Substitutions in a nanobody against a Sphingomonas ribonuclease regulator domain

The site posed a problem of mixed chemistry. A helix lay beside a stretch of beta strand, and acidic side chains were scattered among leucines, a tryptophan and histidines. A binder had to cover the nonpolar parts while leaving the charged groups and backbone with hydrogen-bond partners or access to water. The target was a Regulator of ribonuclease activity B domain-containing protein from Sphingomonas, possibly just one domain of it, and the binder was a nanobody. All structures and outcomes here were computed, and none was measured.

Target sequence: MTDEQLAEHFAEDDTLLEHLAGDGDRHEIPRDVDVGFVGDPEKLEALADALEAQGWDADEVYEGDDGEHVLEVVREQAITRELIHALTAGMLQIAEKYGVTYDGWGCHLEAGTDH

Starting nanobody: QVQLQESGGGLVQAGGSLRLSCAASGNTFGLYLMGWYRQAPGKERELVASILTSNSFLYADSVKGRFTISRDNAKNTVYLQMNSLKPEDTAVYYCAAATLEEILETGVSSSNLPYWGQGTQVTVSS

Structure prediction before any mutation:
């Protein structure tokens, strides 16, 4: 992973965070954060075990329409900029270690409900 | 200039499923964010789901676990798979998009995305 490639991932994180903030998200409120990976199913299953040991809930690896395999994991956390940059950097590193591809993160909008 | 065309709307019974598609055409270079918004009668337009070229995504809380957004970057097409539909999902669904340059100039919110489709009606009957 080059420094330029990492910076591109952080710029994508900032874009999503700004989009959430623009629609009223309160980043400090914990919510389910989903992370995706694509790659070889045996490597994805090994990654799932490693991430479960770190406290992530892993879904069953599944095959998409074009034969690609997908792992999704979820954990509750806040989405402050510092926390999300740390998440992205950590997930890129573990994806490289297991020989799979990091496929982004996502969450639901968490905004206060005032009348 | 980007043109967005939605398809896949219609009438469905509660508990049913629909799949929406939105194809982008025209000057799609740099197209970065694509997403779905909806507007029910008497309500403000609200975010349903958005997705970046990297597949990072977000959902409105009301659709988490029932709707899935995906995109095909080669076709500049975004999809919304809607499962377990409820009458409160009844709305006009709009596709929206922005390039990275436009996001950097103006930011990102439902009120300032530069490209919108004409909308497709989804009606969920009980």
């Amino acid at each position: 992973m080059t420094d330029e490639q990492l910076a591109e991932h952080f710029a994508e994180d900032d874009t999503l965070l700004e989009h959430l903030a623009g629609d009223g998200d309160r980043h400090e409120i914990p919510r389910d954060v989903d992370v995706g990976f694509v790659g070889d199913p045996e490597k994805l299953e090994a990654l799932a075990d490693a991430l479960e040991a770190q406290g992530w809930d892993a879904d069953e690896v599944y095959e998409g329409d074009d034969g690609e395999h997908v792992l999704e994991v979820v954990r509750e956390q806040a989405i402050t900029r510092e926390l999300i940059h740390a998440l992205t950097a950590g997930m890129l590193q573990i994806a490289e270690k297991y020989g799979v591809t990091y496929d982004g993160w996502g969450c639901h909008l968490e905004a206060g409900t005032d009348h | 200039q980007v043109q967005l065309q939605e398809s896949g709307g219609g009438l469905v019974q509660a508990g049913g499923s629909l799949r929406l598609s939105c194809a982008a055409s025209g000057n799609t270079f740099g197209l970065y964010l694509m997403g779905w918004y909806r507007q029910a009668p008497g309500k403000e337009r609200e975010l349903v789901a958005s997705i970046l070229t990297s597949n990072s995504f977000l959902y409105a809380d009301s659709v988490k676990g029932r709707f899935t957004i995906s995109r095909d970057n080669a076709k500049n097409t975004v999809y919304l798979q809607m499962n377990s539909l409820k009458p409160e999902d009844t709305a006009v669904y709009y596709c929206a998009a922005a390039t990275l340059e436009e996001i950097l100039e103006t930011g990102v919110s439902s009120s300032n995305l530069p490209y919108w489709g004409q909308g497709t009606q989804v009606t969920v009957s009980s």

Residues are numbered sequentially along each chain, with no antibody numbering scheme. In the starting model, the binder's CDR2 residues F57 and Y59 paired backbone to backbone with the target's W105, C107 and L109. The binder's Y32 and L33 in CDR1, S50 and L58 in CDR2, and several CDR3 residues met the target helix between E12 and D23. Each mutant was compared with the parent sequence, meaning the best design at that point.

The read on Y59F, in CDR2, was probably no real difference in predicted affinity. Phenylalanine kept the backbone hydrogen bonds to the target's C107 and L109 and added packing on its H108. Those bonds did not involve the tyrosine hydroxyl, which may be why it could be spared. The parent sequence kept Y59.

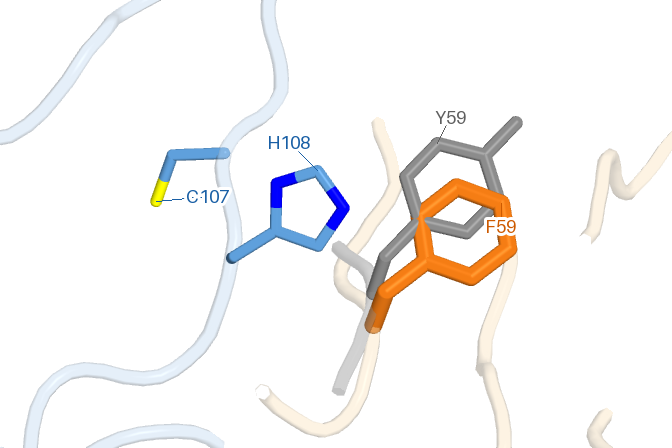
Y59F beside the target's C107 and H108, with the old side chain in gray, the new one in orange and target residues in blue. Only one of the repeated predictions is pictured each time, with dashes for its possible hydrogen bonds; the discussion ignores those that don't recur across predictions.

For S56L, also in CDR2, the computed verdict was a large gain. Serine had made a hydrogen bond to the backbone of the target's W105. Leucine gave that up and packed against the target's E12, L16 and W105, reaching both helix and strand. Covering this largely nonpolar patch was probably worth more than the polar bond. The mutant became the parent sequence.

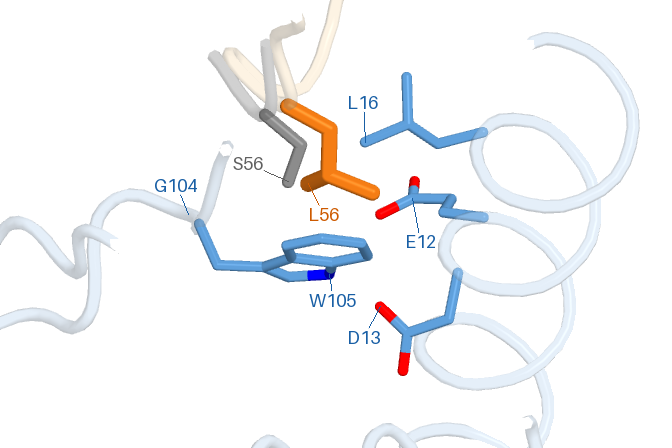
S56L among the target's E12, D13, L16, G104 and W105.

When F57W was introduced, the predicted complex was weaker. Like phenylalanine, tryptophan lay on the target's D34, W105 and G106 and kept the backbone pairing. It also reached the target's C107, while the binder's S54 gained packing on the target's E12. These added contacts did not explain the loss, and F57 stayed.

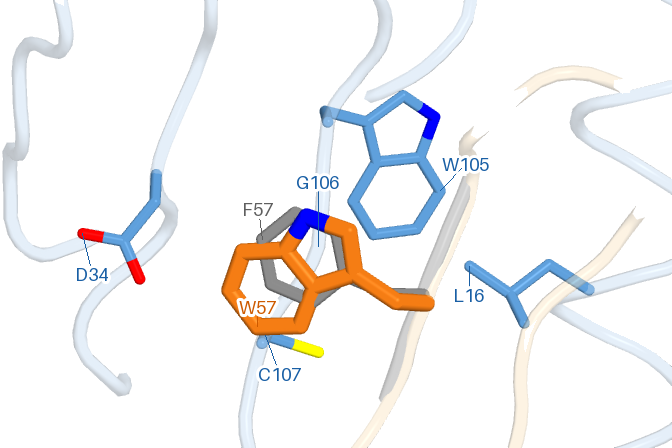
F57W with the target's L16, D34, W105, G106 and C107.

A98I, in CDR3, read as a probable gain in predicted affinity. Neither residue had a steady contact with the target. Elsewhere, the binder's framework L47 came to pack on the target's D23, and the binder's V108 on the target's E18. The larger side chain may have acted indirectly, by supporting the loop from within the nanobody. The substitution was carried forward.

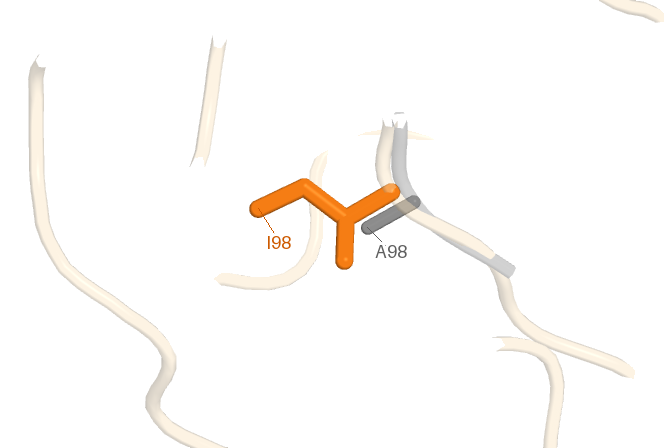
A98I in the binder, with no target residue close enough to draw.

The modelled verdict on T53P, in CDR2, was a gain. Threonine had made no steady contact, and proline only grazed the target's E12. However, the binder's L52 gained packing on the target's E12 and L16, and the binder's Y32 on that same glutamate. Proline restricts the backbone, so it may have held the loop in a shape that presented its neighbours well. It joined the parent sequence.

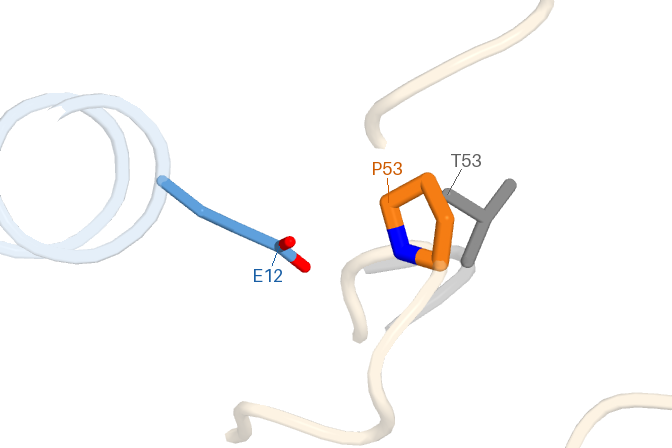
T53P near the target's E12.

With S54G at the next position, the complex was predicted to be far weaker. Serine had hydrogen-bonded to the target's E12 through both its side chain and its backbone. The mutant could not be placed on the target with confidence, so its contacts were unknown. Removing a hydroxyl suited to the carboxylate and loosening the loop were both plausible causes. S54 was retained.

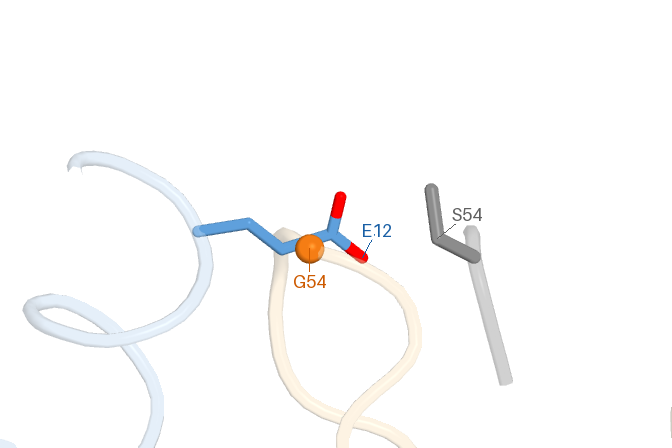
S54G laid onto the parent sequence's pose, beside the target's E12.

The read on L58V, in CDR2, was probably a gain in computed affinity. Leucine had packed on the target's L16, H19 and L20. Valine kept both leucines and exchanged the histidine for the target's H108 and L109, while the binder's S50 gained packing on the target's H19. A shorter, beta-branched side chain favors strand geometry and may have fitted better between helix and strand. V58 was adopted.

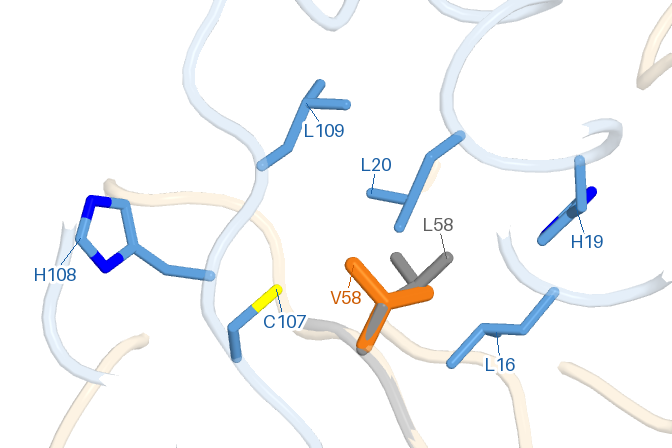
L58V among the target's L16, H19, L20, C107, H108 and L109.

For N55G, in CDR2, the predicted verdict was a large loss. Asparagine had hydrogen-bonded to the target's D103, whereas glycine made no steady contact. The binder's Y32 and S54 also lost contacts with the target's E12, and its L52 left the target's L16. A new hydrogen bond from the binder's Y37 to the target's D23 did not make up for this, and the mutant was dropped.

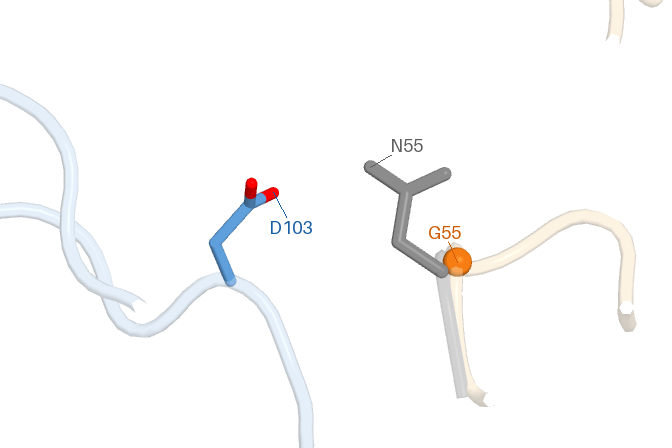
N55G beside the target's D103.

When N55A was introduced, the modelled complex was again far weaker. Alanine only brushed the target's D103 and W105. The binder's Y37 again bonded to the target's D23, while its Y32 and L52 lost packing on the helix. Since alanine fared like glycine, added flexibility alone was an unlikely explanation. The asparagine amide probably anchored the loop to the aspartate, and it stayed in the parent sequence.

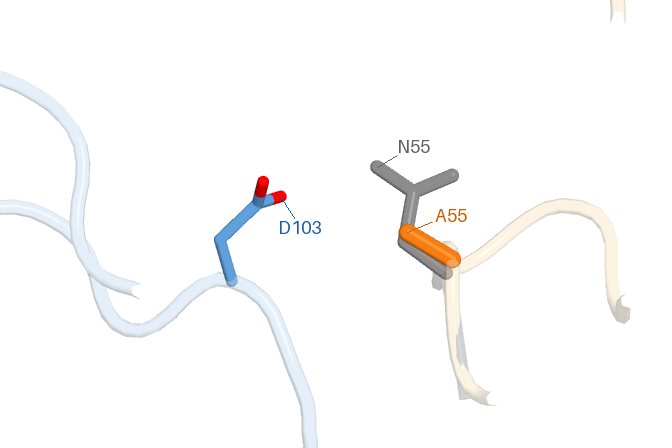
N55A beside the target's D103.

F57W, made again on the updated parent sequence, read as probably no real difference in predicted affinity. Tryptophan once more kept the strand contacts and added the target's C107, while the binder's I103 lost packing on the target's T15. The larger ring had offered no advantage in either background, and it was not kept.

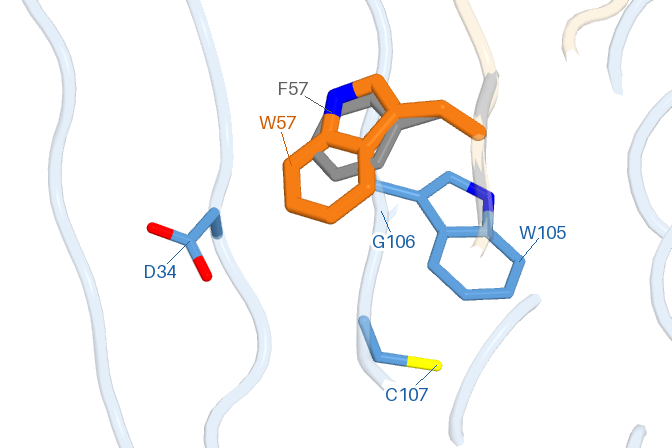
F57W over the target's D34, W105, G106 and C107.

The computed verdict on F57Y was neutral. Tyrosine preserved the packing and backbone pairing of phenylalanine and added a hydrogen bond to the target's D34. An exposed carboxylate is already well served by water, so the new bond may have brought little net benefit. The parent sequence kept F57.

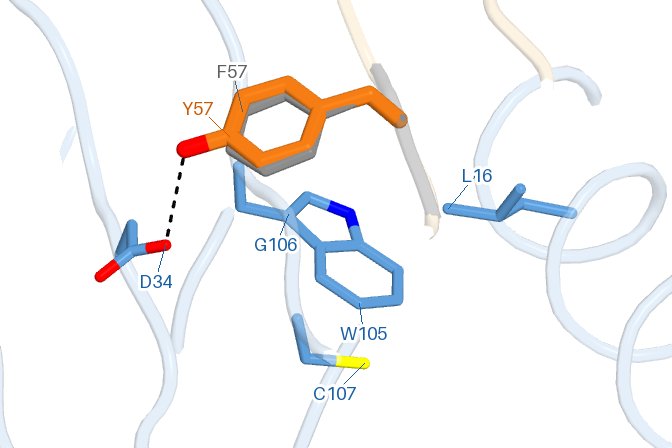
F57Y with the target's L16, D34, W105, G106 and C107.

With V108T, in CDR3, the predicted complex was weaker. Valine had packed on the target's E18 and H19 and made a backbone hydrogen bond to the glutamate. Threonine lost both E18 contacts and hydrogen-bonded to H19 instead, while the binder's S109 gained packing on the target's G22. The two side chains are similar in shape, which suggested that this part of the helix preferred nonpolar cover to a hydroxyl. The substitution was set aside.

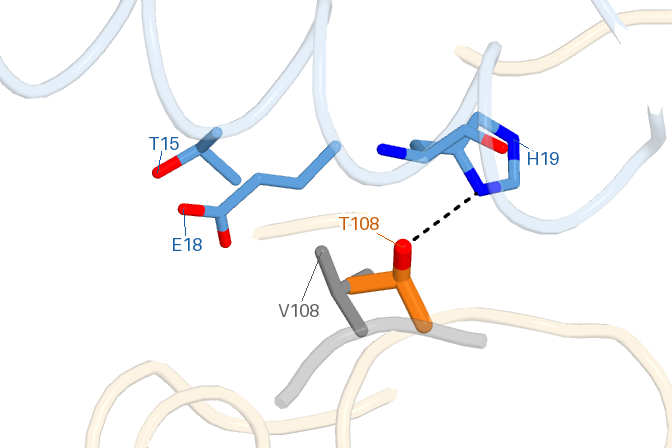
V108T against the target's T15, E18 and H19.

The read on Y32E, in CDR1, was probably no real change in modelled affinity. Tyrosine had packed on the target's E12 and T15, and glutamate instead put a negative charge close to E12. The binder's S54 lost its backbone bond to that residue and its I103 left the target's T15, while its L56 gained packing on the target's G104. The contacts did not explain why this was tolerated. Y32 remained.

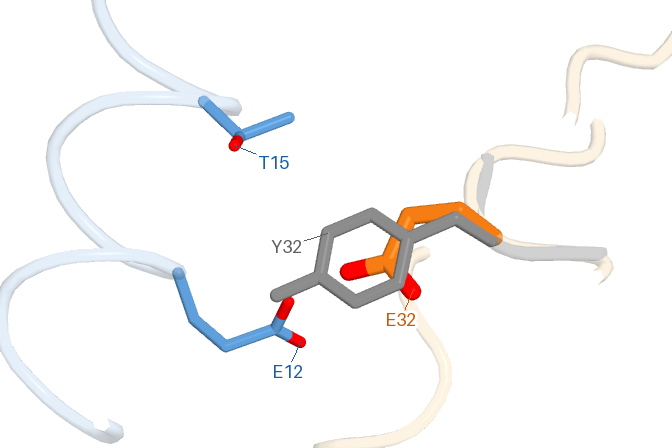
Y32E near the target's E12 and T15.

For V58P, the predicted verdict was a large loss. Valine had packed on the target's L16, L20, H108 and L109, but the mutant yielded no reliable model of the complex. Proline lacks a backbone NH and fits poorly within a strand. Placed between the binder's F57 and Y59, it probably distorted the segment that paired with the target. V58 was kept.

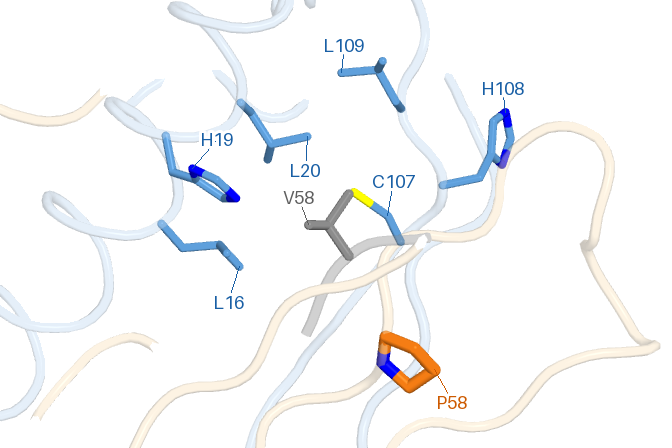
V58P laid onto the parent sequence's pose, among the target's L16, H19, L20, C107, H108 and L109.

When L52Y was introduced in CDR2, the computed complex was far weaker. Leucine had packed on the target's E12, T15 and L16. Tyrosine kept the last two and hydrogen-bonded to the target's H19, but the binder's S50 lost both its bond and its packing there. The binder's Y32 also left the target's E12, though its K64 gained contact with the target's D32. The long ring seemed to displace useful interactions, and it was not adopted.

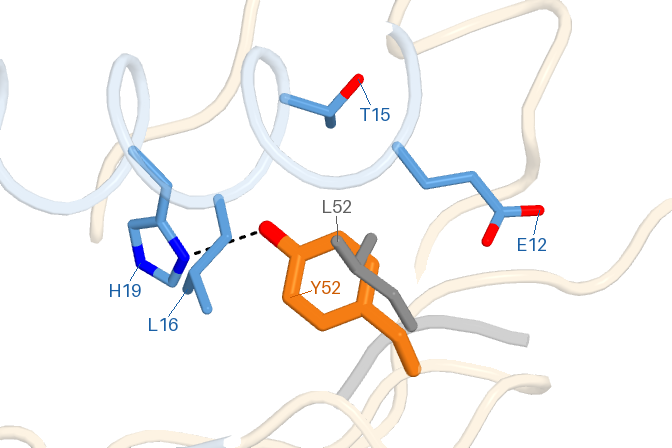
L52Y against the target's E12, T15, L16 and H19.

L52I read as a probable large loss in predicted affinity. Of leucine's partners on the target, isoleucine kept only E12. The binder's Y32 and S54 lost contacts with that glutamate, and its V58 left the target's L16. Isoleucine matches leucine in size but branches nearer the backbone, so together with the tyrosine result this pointed to a need for a particular shape. L52 stayed.

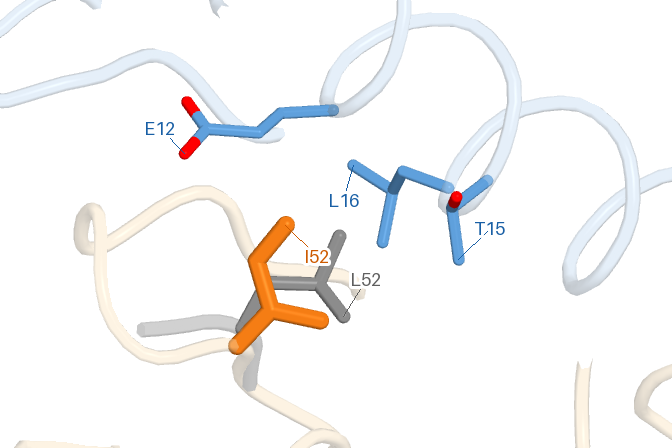
L52I against the target's E12, T15 and L16.

The modelled verdict on L56H was a loss. Histidine kept packing on the target's E12 and W105 but traded its L16 for G104. The binder's N55 gained hydrogen bonds to the target's backbone at D103 and W105, while the binder's Y32 and L52 lost packing on the helix. Like serine earlier, this polar residue missed the target's L16, which suggested that nonpolar contact with the helix was what leucine contributed. The parent sequence was unchanged.

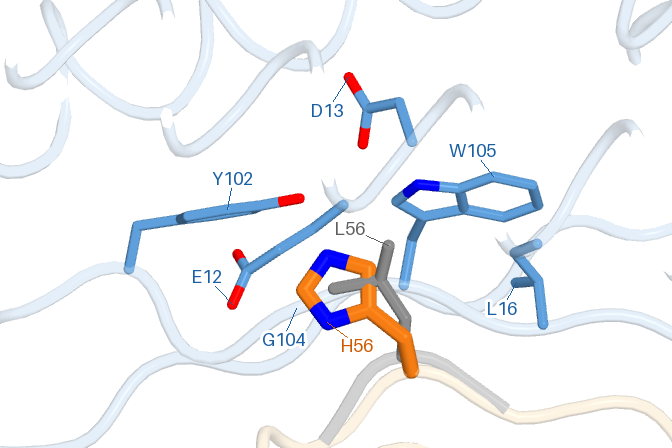
L56H among the target's E12, D13, L16, Y102, G104 and W105.

When L100K, V108P and S111E were introduced together in CDR3, the predicted complex was tighter. The binder's positions 100 and 111 made no steady target contact before or after. Proline kept valine's packing on the target's E18 and H19, added T15, and moved the backbone hydrogen bond from E18 to H19. The binder's I103 lost its own contact with the target's T15. A rigid nonpolar ring may have suited the helix, but no mutant separated the three substitutions, so none could be credited alone. All were carried forward.

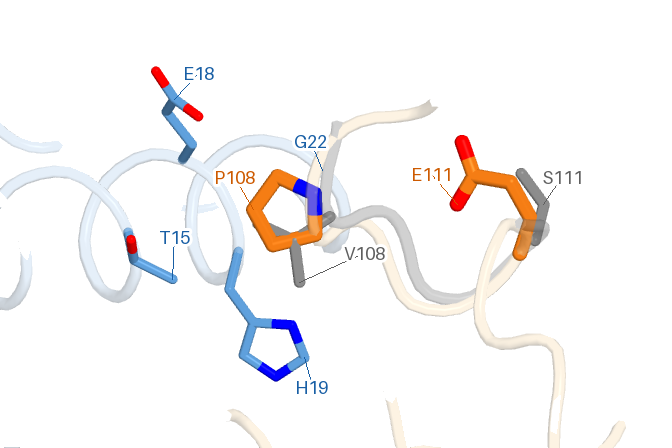
V108P and S111E, shown with the target's T15, E18, H19 and G22.

This mutant was the best design overall. It carried T53P, S56L, L58V, A98I, L100K, V108P and S111E, had a confidently modelled interface, and was predicted to bind far better than the starting nanobody.

Final nanobody: QVQLQESGGGLVQAGGSLRLSCAASGNTFGLYLMGWYRQAPGKERELVASILPSNLFVYADSVKGRFTISRDNAKNTVYLQMNSLKPEDTAVYYCAAITKEEILETGPSSENLPYWGQGTQVTVSS

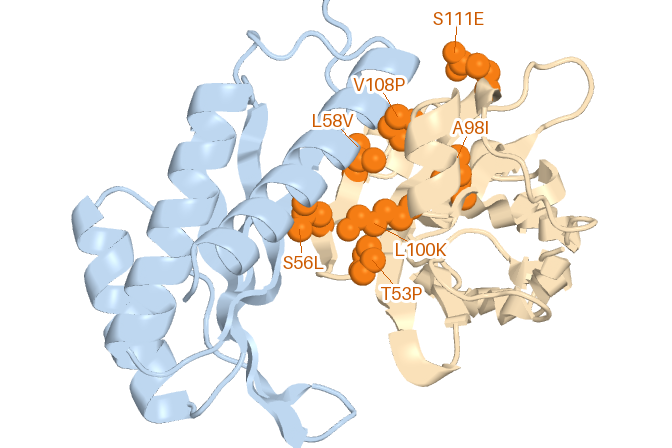
The final complex, with the target in pale blue, the binder in pale orange and side chains that differ from the start as orange spheres.

For this target, the predictions favored an interface carried mainly by CDR2. The binder's residues 57 to 59 supplied the strand pairing, with phenylalanine sufficient at 57 and either tyrosine or phenylalanine at 59. Nonpolar side chains of the right shape gathered around the target's L16: leucine at binder positions 52 and 56, and valine at 58. Small polar side chains met the acids, with the binder's S54 on the target's E12 and its N55 on the target's D103. Proline at binder position 53 and isoleucine at 98 appeared to help indirectly, and position 108 seemed best suited to a compact nonpolar residue against the helix.

The predictions argued against stripping the polar side chain from binder position 54 or 55, putting proline at 58, replacing L52 with tyrosine or isoleucine, and using serine or histidine at 56 or threonine at 108. They gave no reward for a larger ring at 57, and they did not favor new hydrogen bonds that came at the expense of packing on the target helix.